User: Which surface of the target, a RidA family protein from Amycolatopsis, is in play for this nanobody?

Target: MGSTATASYEVRSTGEFAFVGSPVPEPHAQSQSLAEEIRAAIAGVEAGLESAGCSLTDVVKATCYLAEDSYRGEFWGVWAQWFPADAHPVRLTLVAALPHNDRVRLELVAARS

Starting nanobody: QVQLQESGGGLVQAGGSLRLSCAASGTISSIYAMGWYRQAPGKEREFVAAILRDGTAYYADSVKGRFTISRDNAKNTVYLQMNSLKPEDTAVYYCAVSLRRDDSPLAIDYWGQGTQVTVSS

Here is the predicted structure of the unmutated complex.
């Protein structure tokens, strides 16, 4: 089994909900800006949602983890490009130590239709 | 329904200063956060600065120490003082507003039309 160079997502579906976690980043990525890392995390959870038959507009709860509080503005701007103003999920953003020098991680809950 | 009107843009030489303003009007109960984003030709819109109702401010690394954000809650107006301007700061600057009080980074509810800032070398 060959490995992939791209991050993968975690998905578990049960009943009316899908639970999606953001991918583990490639350990050797270099020169990735904070904005690029945030976009990659969101793209990863979007792929996970799609595998469960959902889209970003089905997301009802998002928990966002940042390694530093100073990342909030950049996260805010990138997030807004992906979510329309009238469909934002219930969201909590925490500052926490993250593995692998990650700067952002996401956990989402989507309502399956 | 909220309308945002940016002002204060223009042409300035490198090293100079500009002060942007954005006034929110319309049906407004309370504005939680106000901020500024910018977009240069051929690039994605990027975060510049944001300020919460309680005065807590966030800045992009590229503007820290040069730009200062402030707000007047009574007038629903946000200001961006831009000092030591560089050609790289050339962009259309957009005002952004969030009405929701979340415990997380803000969802942007409204965008302004933008004001051009051009920094010549």
């Amino acid at each position: 089994m060959g490995s992939t160079a791209t991050a993968s997502y975690e998905v578990r579906s049960t009943g009316e909900f899908a639970f999606v976690g953001s991918p583990v980043p490639e350990p050797h990525a270099q020169s990735q800006s904070l904005a690029e890392e945030i976009r990659a995390a969101i793209a990863g959870v979007e792929a996970g949602l799609e595998s469960a038959g959902c889209s970003l507009t089905d997301v009802v709860k998002a928990t966002c983890y940042l390694a530093e509080d100073s990342y909030r503005g950049e996260f805010w701007g990138v997030w807004a490009q992906w979510f329309p103003a009238d469909a934002h999920p219930v969201r909590l953003t925490l500052v926490a130590a993250l593995p692998h020098n990650d700067r952002v991680r996401l956990e989402l809950v989507a309502a399956r239709s | 329904q909220v309308q945002l009107q940016e002002s204060g843009g223009g042409l300035v030489q490198a090293g100079g200063s500009l002060r942007l303003s954005c006034a929110a009007s319309g049906t407004i109960s309370s504005i939680y956060a106000m901020g500024w984003y910018r977009q240069a030709p051929g690039k994605e819109r990027e975060f510049v600065a944001a300020i919460l109702r309680d005065g807590t401010a966030y800045y992009a690394d590229s503007v820290k120490g040069r730009f200062t954000i402030s707000r007047d809650n009574a007038k629903n107006t946000v200001y961006l003082q831009m000092n030591s301007l560089k050609p790289e700061d050339t962009a259309v600057y957009y005002c952004a507003v969030s009405l929701r009080r979340d415990d997380s980074p803000l969802a942007i509810d409204y965008w302004g039309q933008g004001t051009q800032v051009t920094v010549s070398s």

Reply: The patch consists mainly of a helix, a strand and the loop joining them, with both charged and nonpolar side chains. Every structure and outcome here is a computed prediction, plausible but not measured. Residues are numbered sequentially along each chain, not by an antibody scheme.

User: Is the design with Ser104 to Asn in CDR3 predicted to bind more tightly than the start?

Reply: No, about as tightly. Neither nanobody can be placed reliably on the target, so there are no contacts to compare for this polar swap. The start remains the running best.

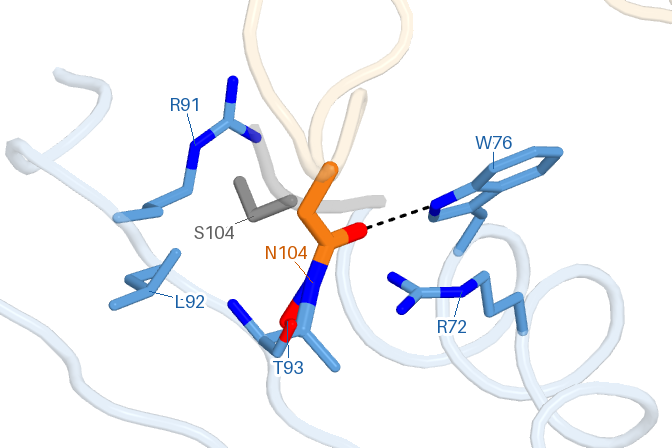
Binder Ser104 to Asn, with the old side chain gray, the new one orange, and target residues including Arg72, Trp76 and Arg91 blue. Only one of the repeated predictions is pictured each time, with dashes for its possible hydrogen bonds; some don't hold up in repeat predictions, and the text doesn't count them.

User: Is the nanobody a worse binder after Ile108 to Thr in CDR3?

Reply: No, it is predicted to bind about the same. The side chain becomes smaller and more polar, and the binding position stays uncertain. Ile108 is kept.

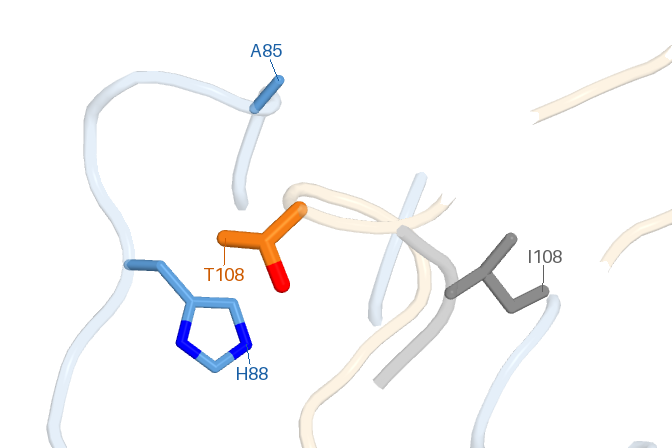
Binder Ile108 to Thr near target Ala85 and His88, with the old binder overlaid on the new pose.

User: What's the binding outcome of Tyr32 to Asn in CDR1, with Pro105 to Gly, Ala107 to Pro and Ile108 to Val in CDR3?

Reply: No meaningful shift is predicted. Moving a proline and adding a glycine could reshape CDR3, but no dependable pose emerges, and none of these mutations carries forward.

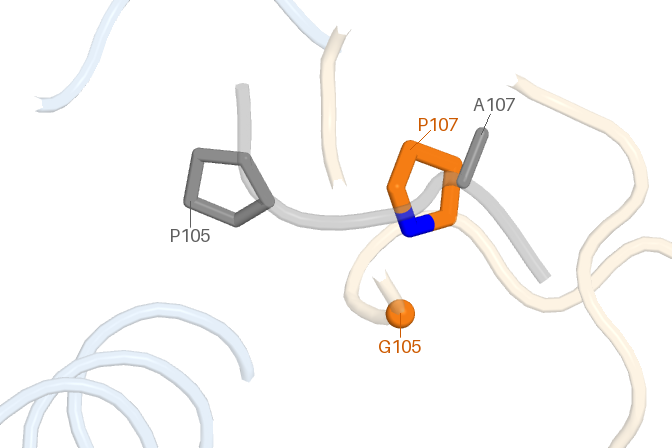
Binder Pro105 to Gly and Ala107 to Pro, with the old binder overlaid on the new pose.

User: Does Ile108 to Phe strengthen or weaken the complex?

Reply: Neither, in the prediction. An aromatic ring leaves the nanobody's placement as unsettled as threonine does, so the start is still the running best.

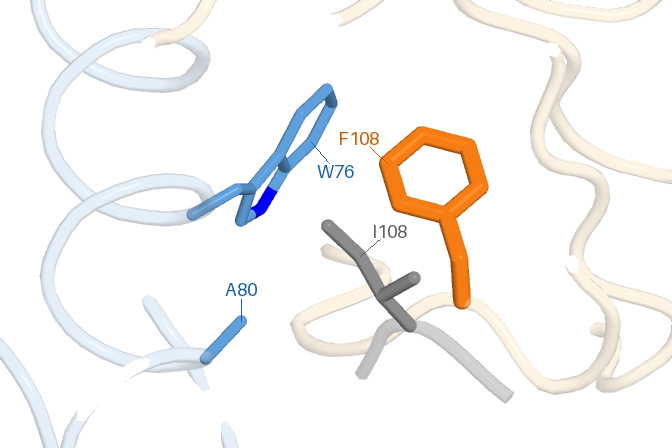
Binder Ile108 to Phe near target Trp76 and Ala80.

User: Is Ala33 to Gly in CDR1, with Tyr58 to Arg in CDR2, an upgrade?

Reply: No, a predicted downgrade. The design loses a methyl group and trades an aromatic ring for a positive charge. With no trustworthy pose before or after, contacts cannot explain the decline. Both mutations are dropped.

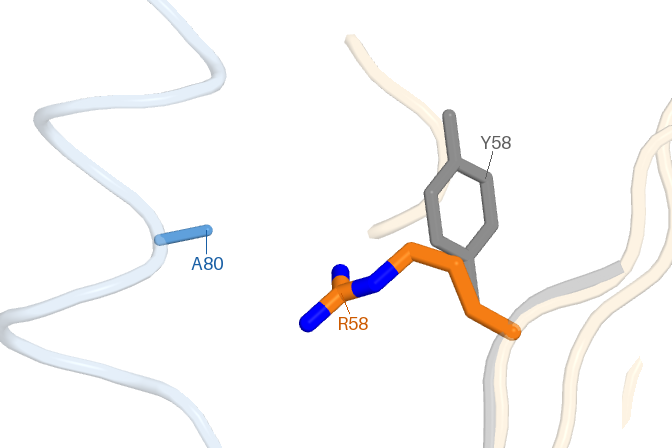
Binder Tyr58 to Arg near target Ala80, with the old binder overlaid on the new pose.

User: Does the design with Leu106 to Gly in CDR3 bind more tightly than the running best?

Reply: Yes, it is predicted to bind more tightly, and it becomes the running best. The nanobody now has a defined pose, with Gly106 just grazing target Trp76, Trp79 and Arg91. Since glycine makes so little contact, the gain probably comes from removing an obstructing side chain or letting the loop bend differently.

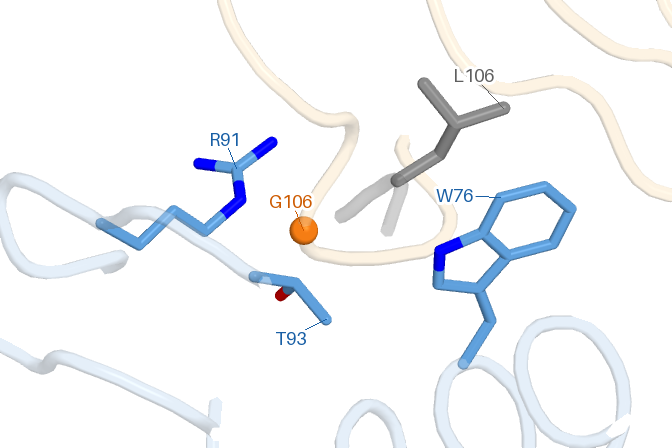
Binder Leu106 to Gly near target Trp76, Arg91 and Thr93.

User: Is it a worse binder after Tyr58 to Trp in CDR2 and Asp103 to Tyr in CDR3?

Reply: Yes, predicted binding is far worse. In the running best, binder Tyr58 hydrogen-bonds to target Asp69 and rests against it and Ser70, while binder Asp103 brushes target Arg91 and Leu92. With both enlarged, the pose becomes unreliable. The missing hydroxyl at 58 or the bulk at either site could be responsible, and neither mutation stays.

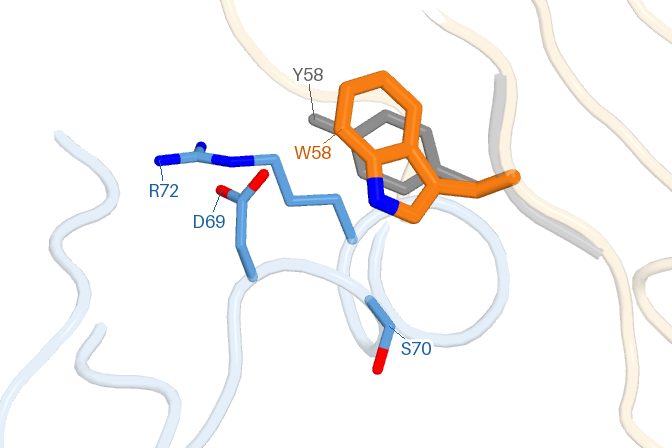
Binder Tyr58 to Trp near target Asp69, Ser70 and Arg72, with the variant overlaid on the earlier pose.

User: What's the outcome of Ala33 to Ser, plus Arg101 to Leu, Gly106 to Asn and Ile108 to Thr in CDR3?

Reply: A reduction in predicted binding, so the running best stands. Binder Ala33 lies against target Trp76, and binder Ile108 against Trp76 and Ala80. After mutation the pose shifts: Ser33 has no lasting contact, Thr108 moves to target Ala85 and His88, and Asn106 skims target Ala80, His88 and Arg91. Position 101 has no consistent partner either way.

Elsewhere, binder Tyr58 gains packing on target Trp76, and binder Asp103 gains a salt bridge to Arg91 and a hydrogen bond to Thr93. However, the binder's framework loses Tyr37's hydrogen bond to the target Gly73 backbone and Glu44's contact with target Arg39. Polar replacements may suit the Trp76 ring poorly, though no mutation is isolated.

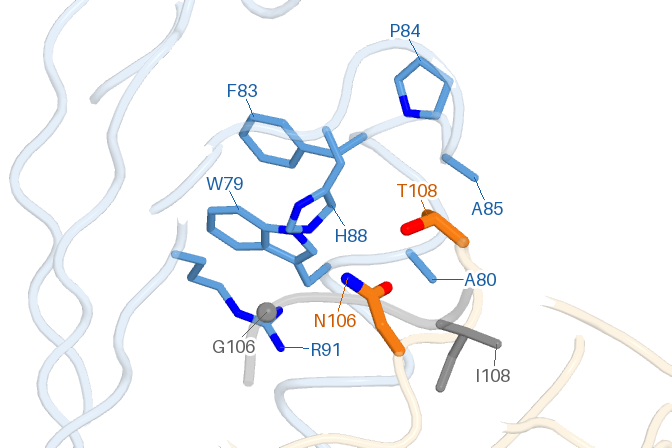
Binder Ile108 to Thr and Gly106 to Asn near target Ala80, Ala85, His88 and Arg91, with the old binder overlaid on the new pose.

User: Do Ala33 to Glu and Gly106 to Phe strengthen or weaken the complex?

Reply: They weaken the modelled complex greatly and are discarded. Both small binder residues sit by target Trp76, and replacing them leaves no dependable pose. A charge beside that ring, or bulk at 106, is probably hard to accommodate.

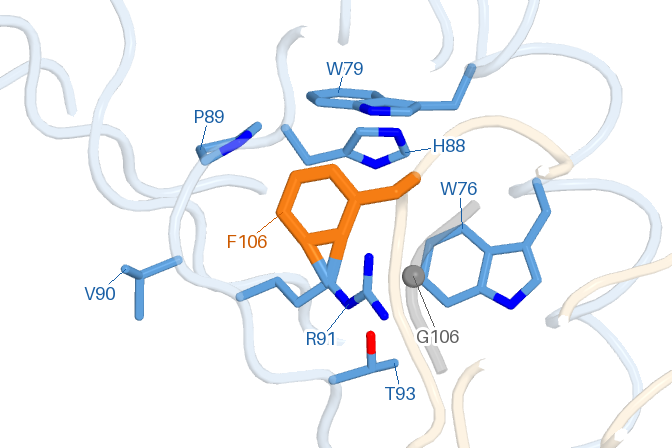
Binder Gly106 to Phe near target Trp76, Trp79 and Arg91.

User: Is Ala50 to Glu with Tyr58 to Phe, both in CDR2, an upgrade?

Reply: No, a large predicted downgrade, and the running best is unchanged. Binder Ala50 lightly touches target Trp76, so glutamate may force a charge into a cramped spot. Phenylalanine keeps Tyr58's ring but lacks the hydroxyl for bonding to target Asp69. Either could explain why the placement becomes uncertain.

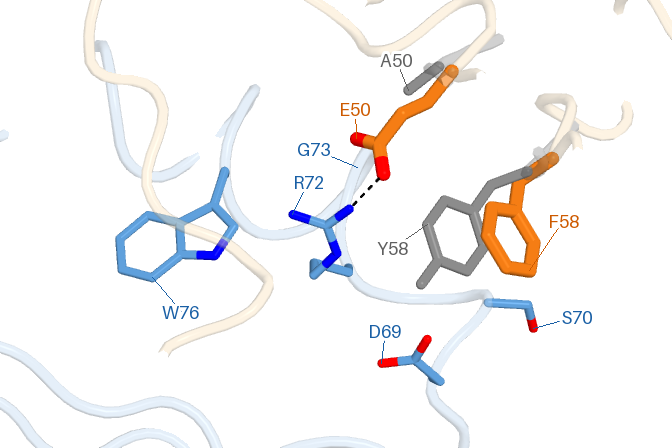
Binder Tyr58 to Phe and Ala50 to Glu near target Asp69, Ser70 and Trp76.

User: With Leu99 to Thr and Ala107 to Val in CDR3, does the design bind more tightly?

Reply: Yes, far more tightly by prediction, making it the running best. Binder Ala107 rests on target His88, while valine reaches both His88 and Ala85, plausibly covering that loop better with its branched side chain. Position 99 makes no persistent target contact before or after, but could influence CDR3's shape, so the credit belongs to the pair.

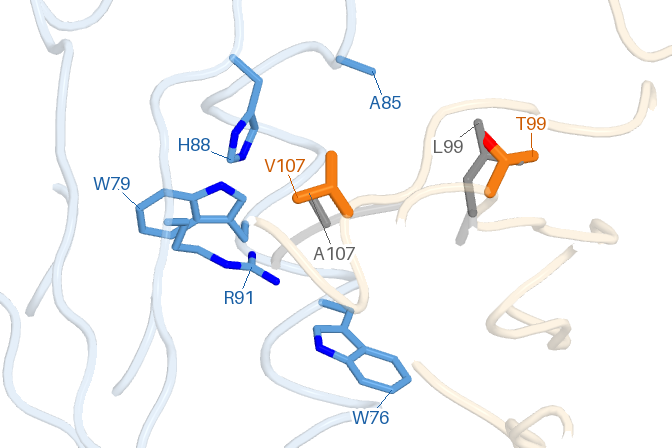
Binder Ala107 to Val and Leu99 to Thr, with target Trp76, Ala85 and His88.

User: Is this binder worse after Ala50 to Val and Gly106 to Asn?

Reply: Yes, it is expected to bind far worse, so neither is kept. In the running best, binder Ala50 sits against target Trp76, and binder Gly106 grazes Trp76 and Arg91. Enlarging both leaves the pose unresolved, suggesting little spare room around that tryptophan.

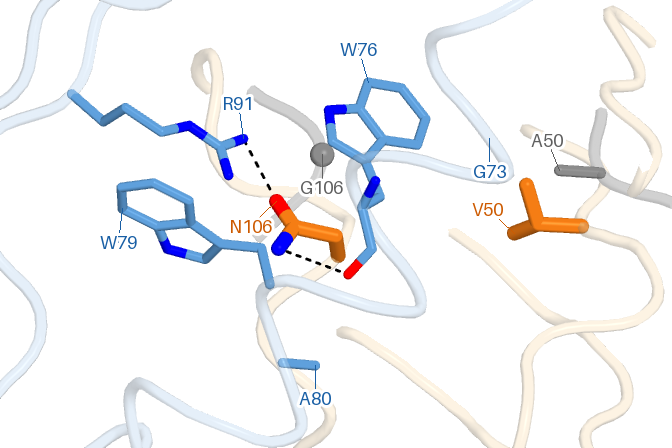
Binder Gly106 to Asn and Ala50 to Val near target Gly73, Trp76 and Arg91.

User: What's the binding outcome of Ala50 to Val, Ser104 to Trp, Val107 to Lys and Ile108 to Leu?

Reply: A large predicted reduction, and the design is set aside. Beforehand, binder Ala50 and Ile108 both meet target Trp76, binder Val107 covers Ala85 and His88, and binder Ser104 brushes Arg91. Afterwards no reliable pose remains. Crowding or the new charge may be the cause. Val50 appears in two steep declines, but never alone.

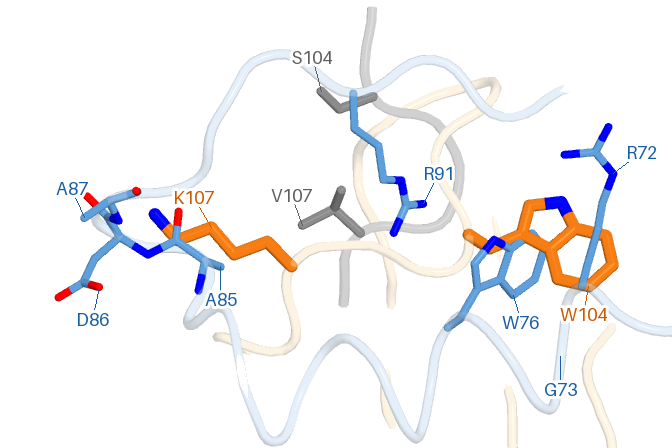
Binder Ser104 to Trp and Val107 to Lys near target Trp76, Ala85 and Arg91, with the variant overlaid on the earlier pose.

User: Do Tyr32 to Glu, Tyr58 to Val, Ile108 to Val and, also in CDR3, Asp109 to Tyr strengthen or weaken the complex?

Reply: They weaken it greatly in the prediction, and none is retained. Binder Tyr32, Tyr58 and Ile108 all press against target Trp76, with Tyr58 also bonding to Asp69, while binder Asp109 skims Ala85. The mutant sits differently: Val58 meets target Gly77, and the other three have no stable contact. Stripping the packing around Trp76 is a likely cause.

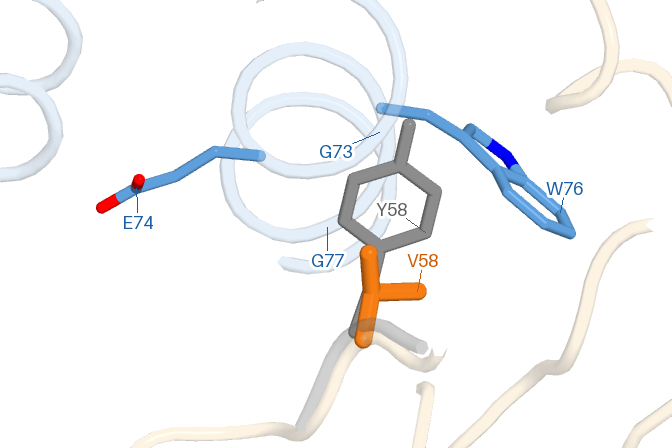
Binder Tyr58 to Val near target Gly73, Trp76 and Gly77, with the old binder overlaid on the new pose.

User: Is Ser104 to Glu with Gly106 to Leu an upgrade?

Reply: No, a large predicted downgrade, so the running best holds. Both original binder residues lightly touch target Arg91, and Gly106 also grazes Trp76. Glutamate could in principle pair with the arginine, yet the nanobody loses its defined placement. That fits the earlier benefit of removing Leu106, although Glu104 may contribute.

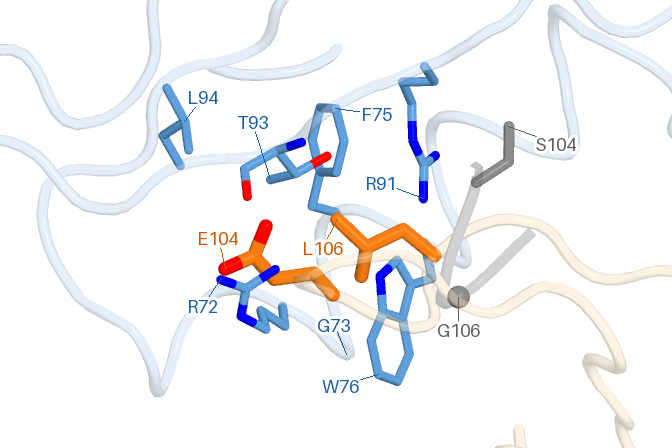
Binder Ser104 to Glu and Gly106 to Leu near target Arg72, Trp76 and Arg91, with the variant overlaid on the earlier pose.

User: Does the design with Arg100 to Ser, Asp102 to Tyr, Pro105 to Gly and Asp109 to Val, all in CDR3, bind more tightly?

Reply: Yes, predicted binding is tighter, and it becomes the running best. Binder Asp102 has no regular partner, whereas Tyr102 lies against target Val90 and Arg91. Binder Val109 packs against target Ala85, which aspartate only brushes. Binder Ser100 and Gly105 make no lasting contact, giving up Arg100's hydrogen bond to the target Ala85 backbone and Pro105's backbone bond to target Arg91.

Meanwhile, the unchanged binder Asp103 gains packing and a salt bridge with target Arg91, plus a hydrogen bond to the Thr93 backbone. Added nonpolar contact and a more flexible loop may outweigh the lost bonds, but the mutations' effects cannot be separated.

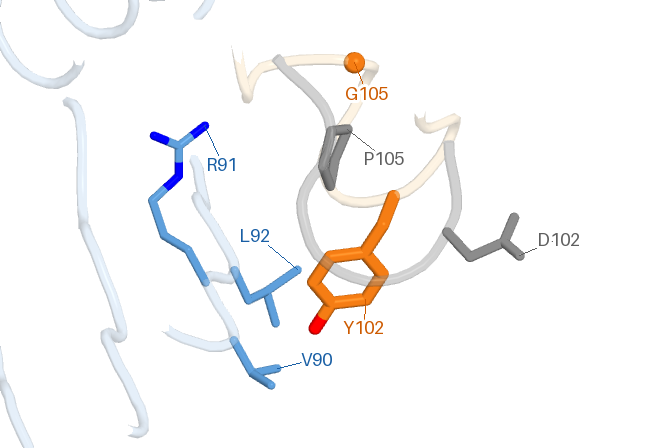
Binder Pro105 to Gly and Asp102 to Tyr near target Val90, Arg91 and Leu92.

User: Which design is best overall?

Reply: That last one: QVQLQESGGGLVQAGGSLRLSCAASGTISSIYAMGWYRQAPGKEREFVAAILRDGTAYYADSVKGRFTISRDNAKNTVYLQMNSLKPEDTAVYYCAVSTSRYDSGGVIVYWGQGTQVTVSS

It carries Leu99 to Thr, Arg100 to Ser, Asp102 to Tyr, Pro105 to Gly, Leu106 to Gly, Ala107 to Val and Asp109 to Val. It is predicted to bind far better than the start, with moderate confidence in the interface.

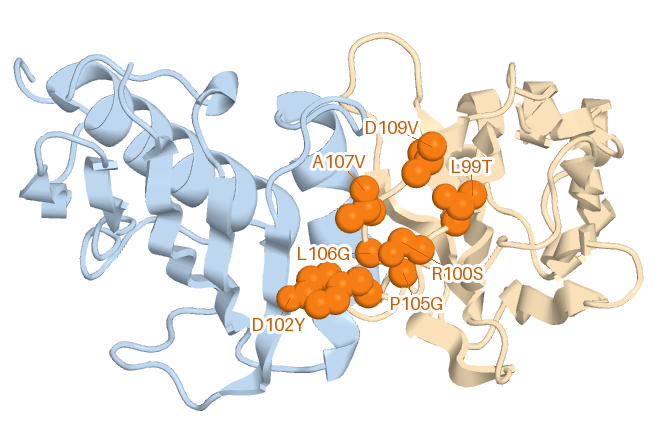
The whole final complex, with the target pale blue, the binder pale orange and side chains that differ from the start as orange spheres.

User: What does this target want from a binder?

Reply: The predictions favor surrounding target Trp76 with mostly nonpolar side chains, here binder Leu52, Tyr58 and Ile108, along with the small Ser104. Tyrosine suits position 58, offering a ring for packing and a hydroxyl for target Asp69. From the framework, binder Tyr37 bonds to the target Gly73 backbone, Phe47 covers target Gly73 and Glu74, and Glu44 meets target Arg39.

Along the strand, they favor an acidic residue beside an aromatic one: binder Asp103 forms salt bridges with target Arg72 and Arg91 and hydrogen-bonds to Thr93, while binder Tyr102 covers Val90 and Arg91. On the loop, the compact nonpolar binder Val107 and Val109 meet target His88 and Ala85, respectively.

The clearest preference is glycine at binder position 106, the only gain traced to a single mutation, and its backbone ends up bonding to target Arg91. Less certainly, because the mutations come in groups, the predictions disfavor larger or more polar residues at binder positions 33 and 50, replacing Tyr58, and thinning the packing around target Trp76.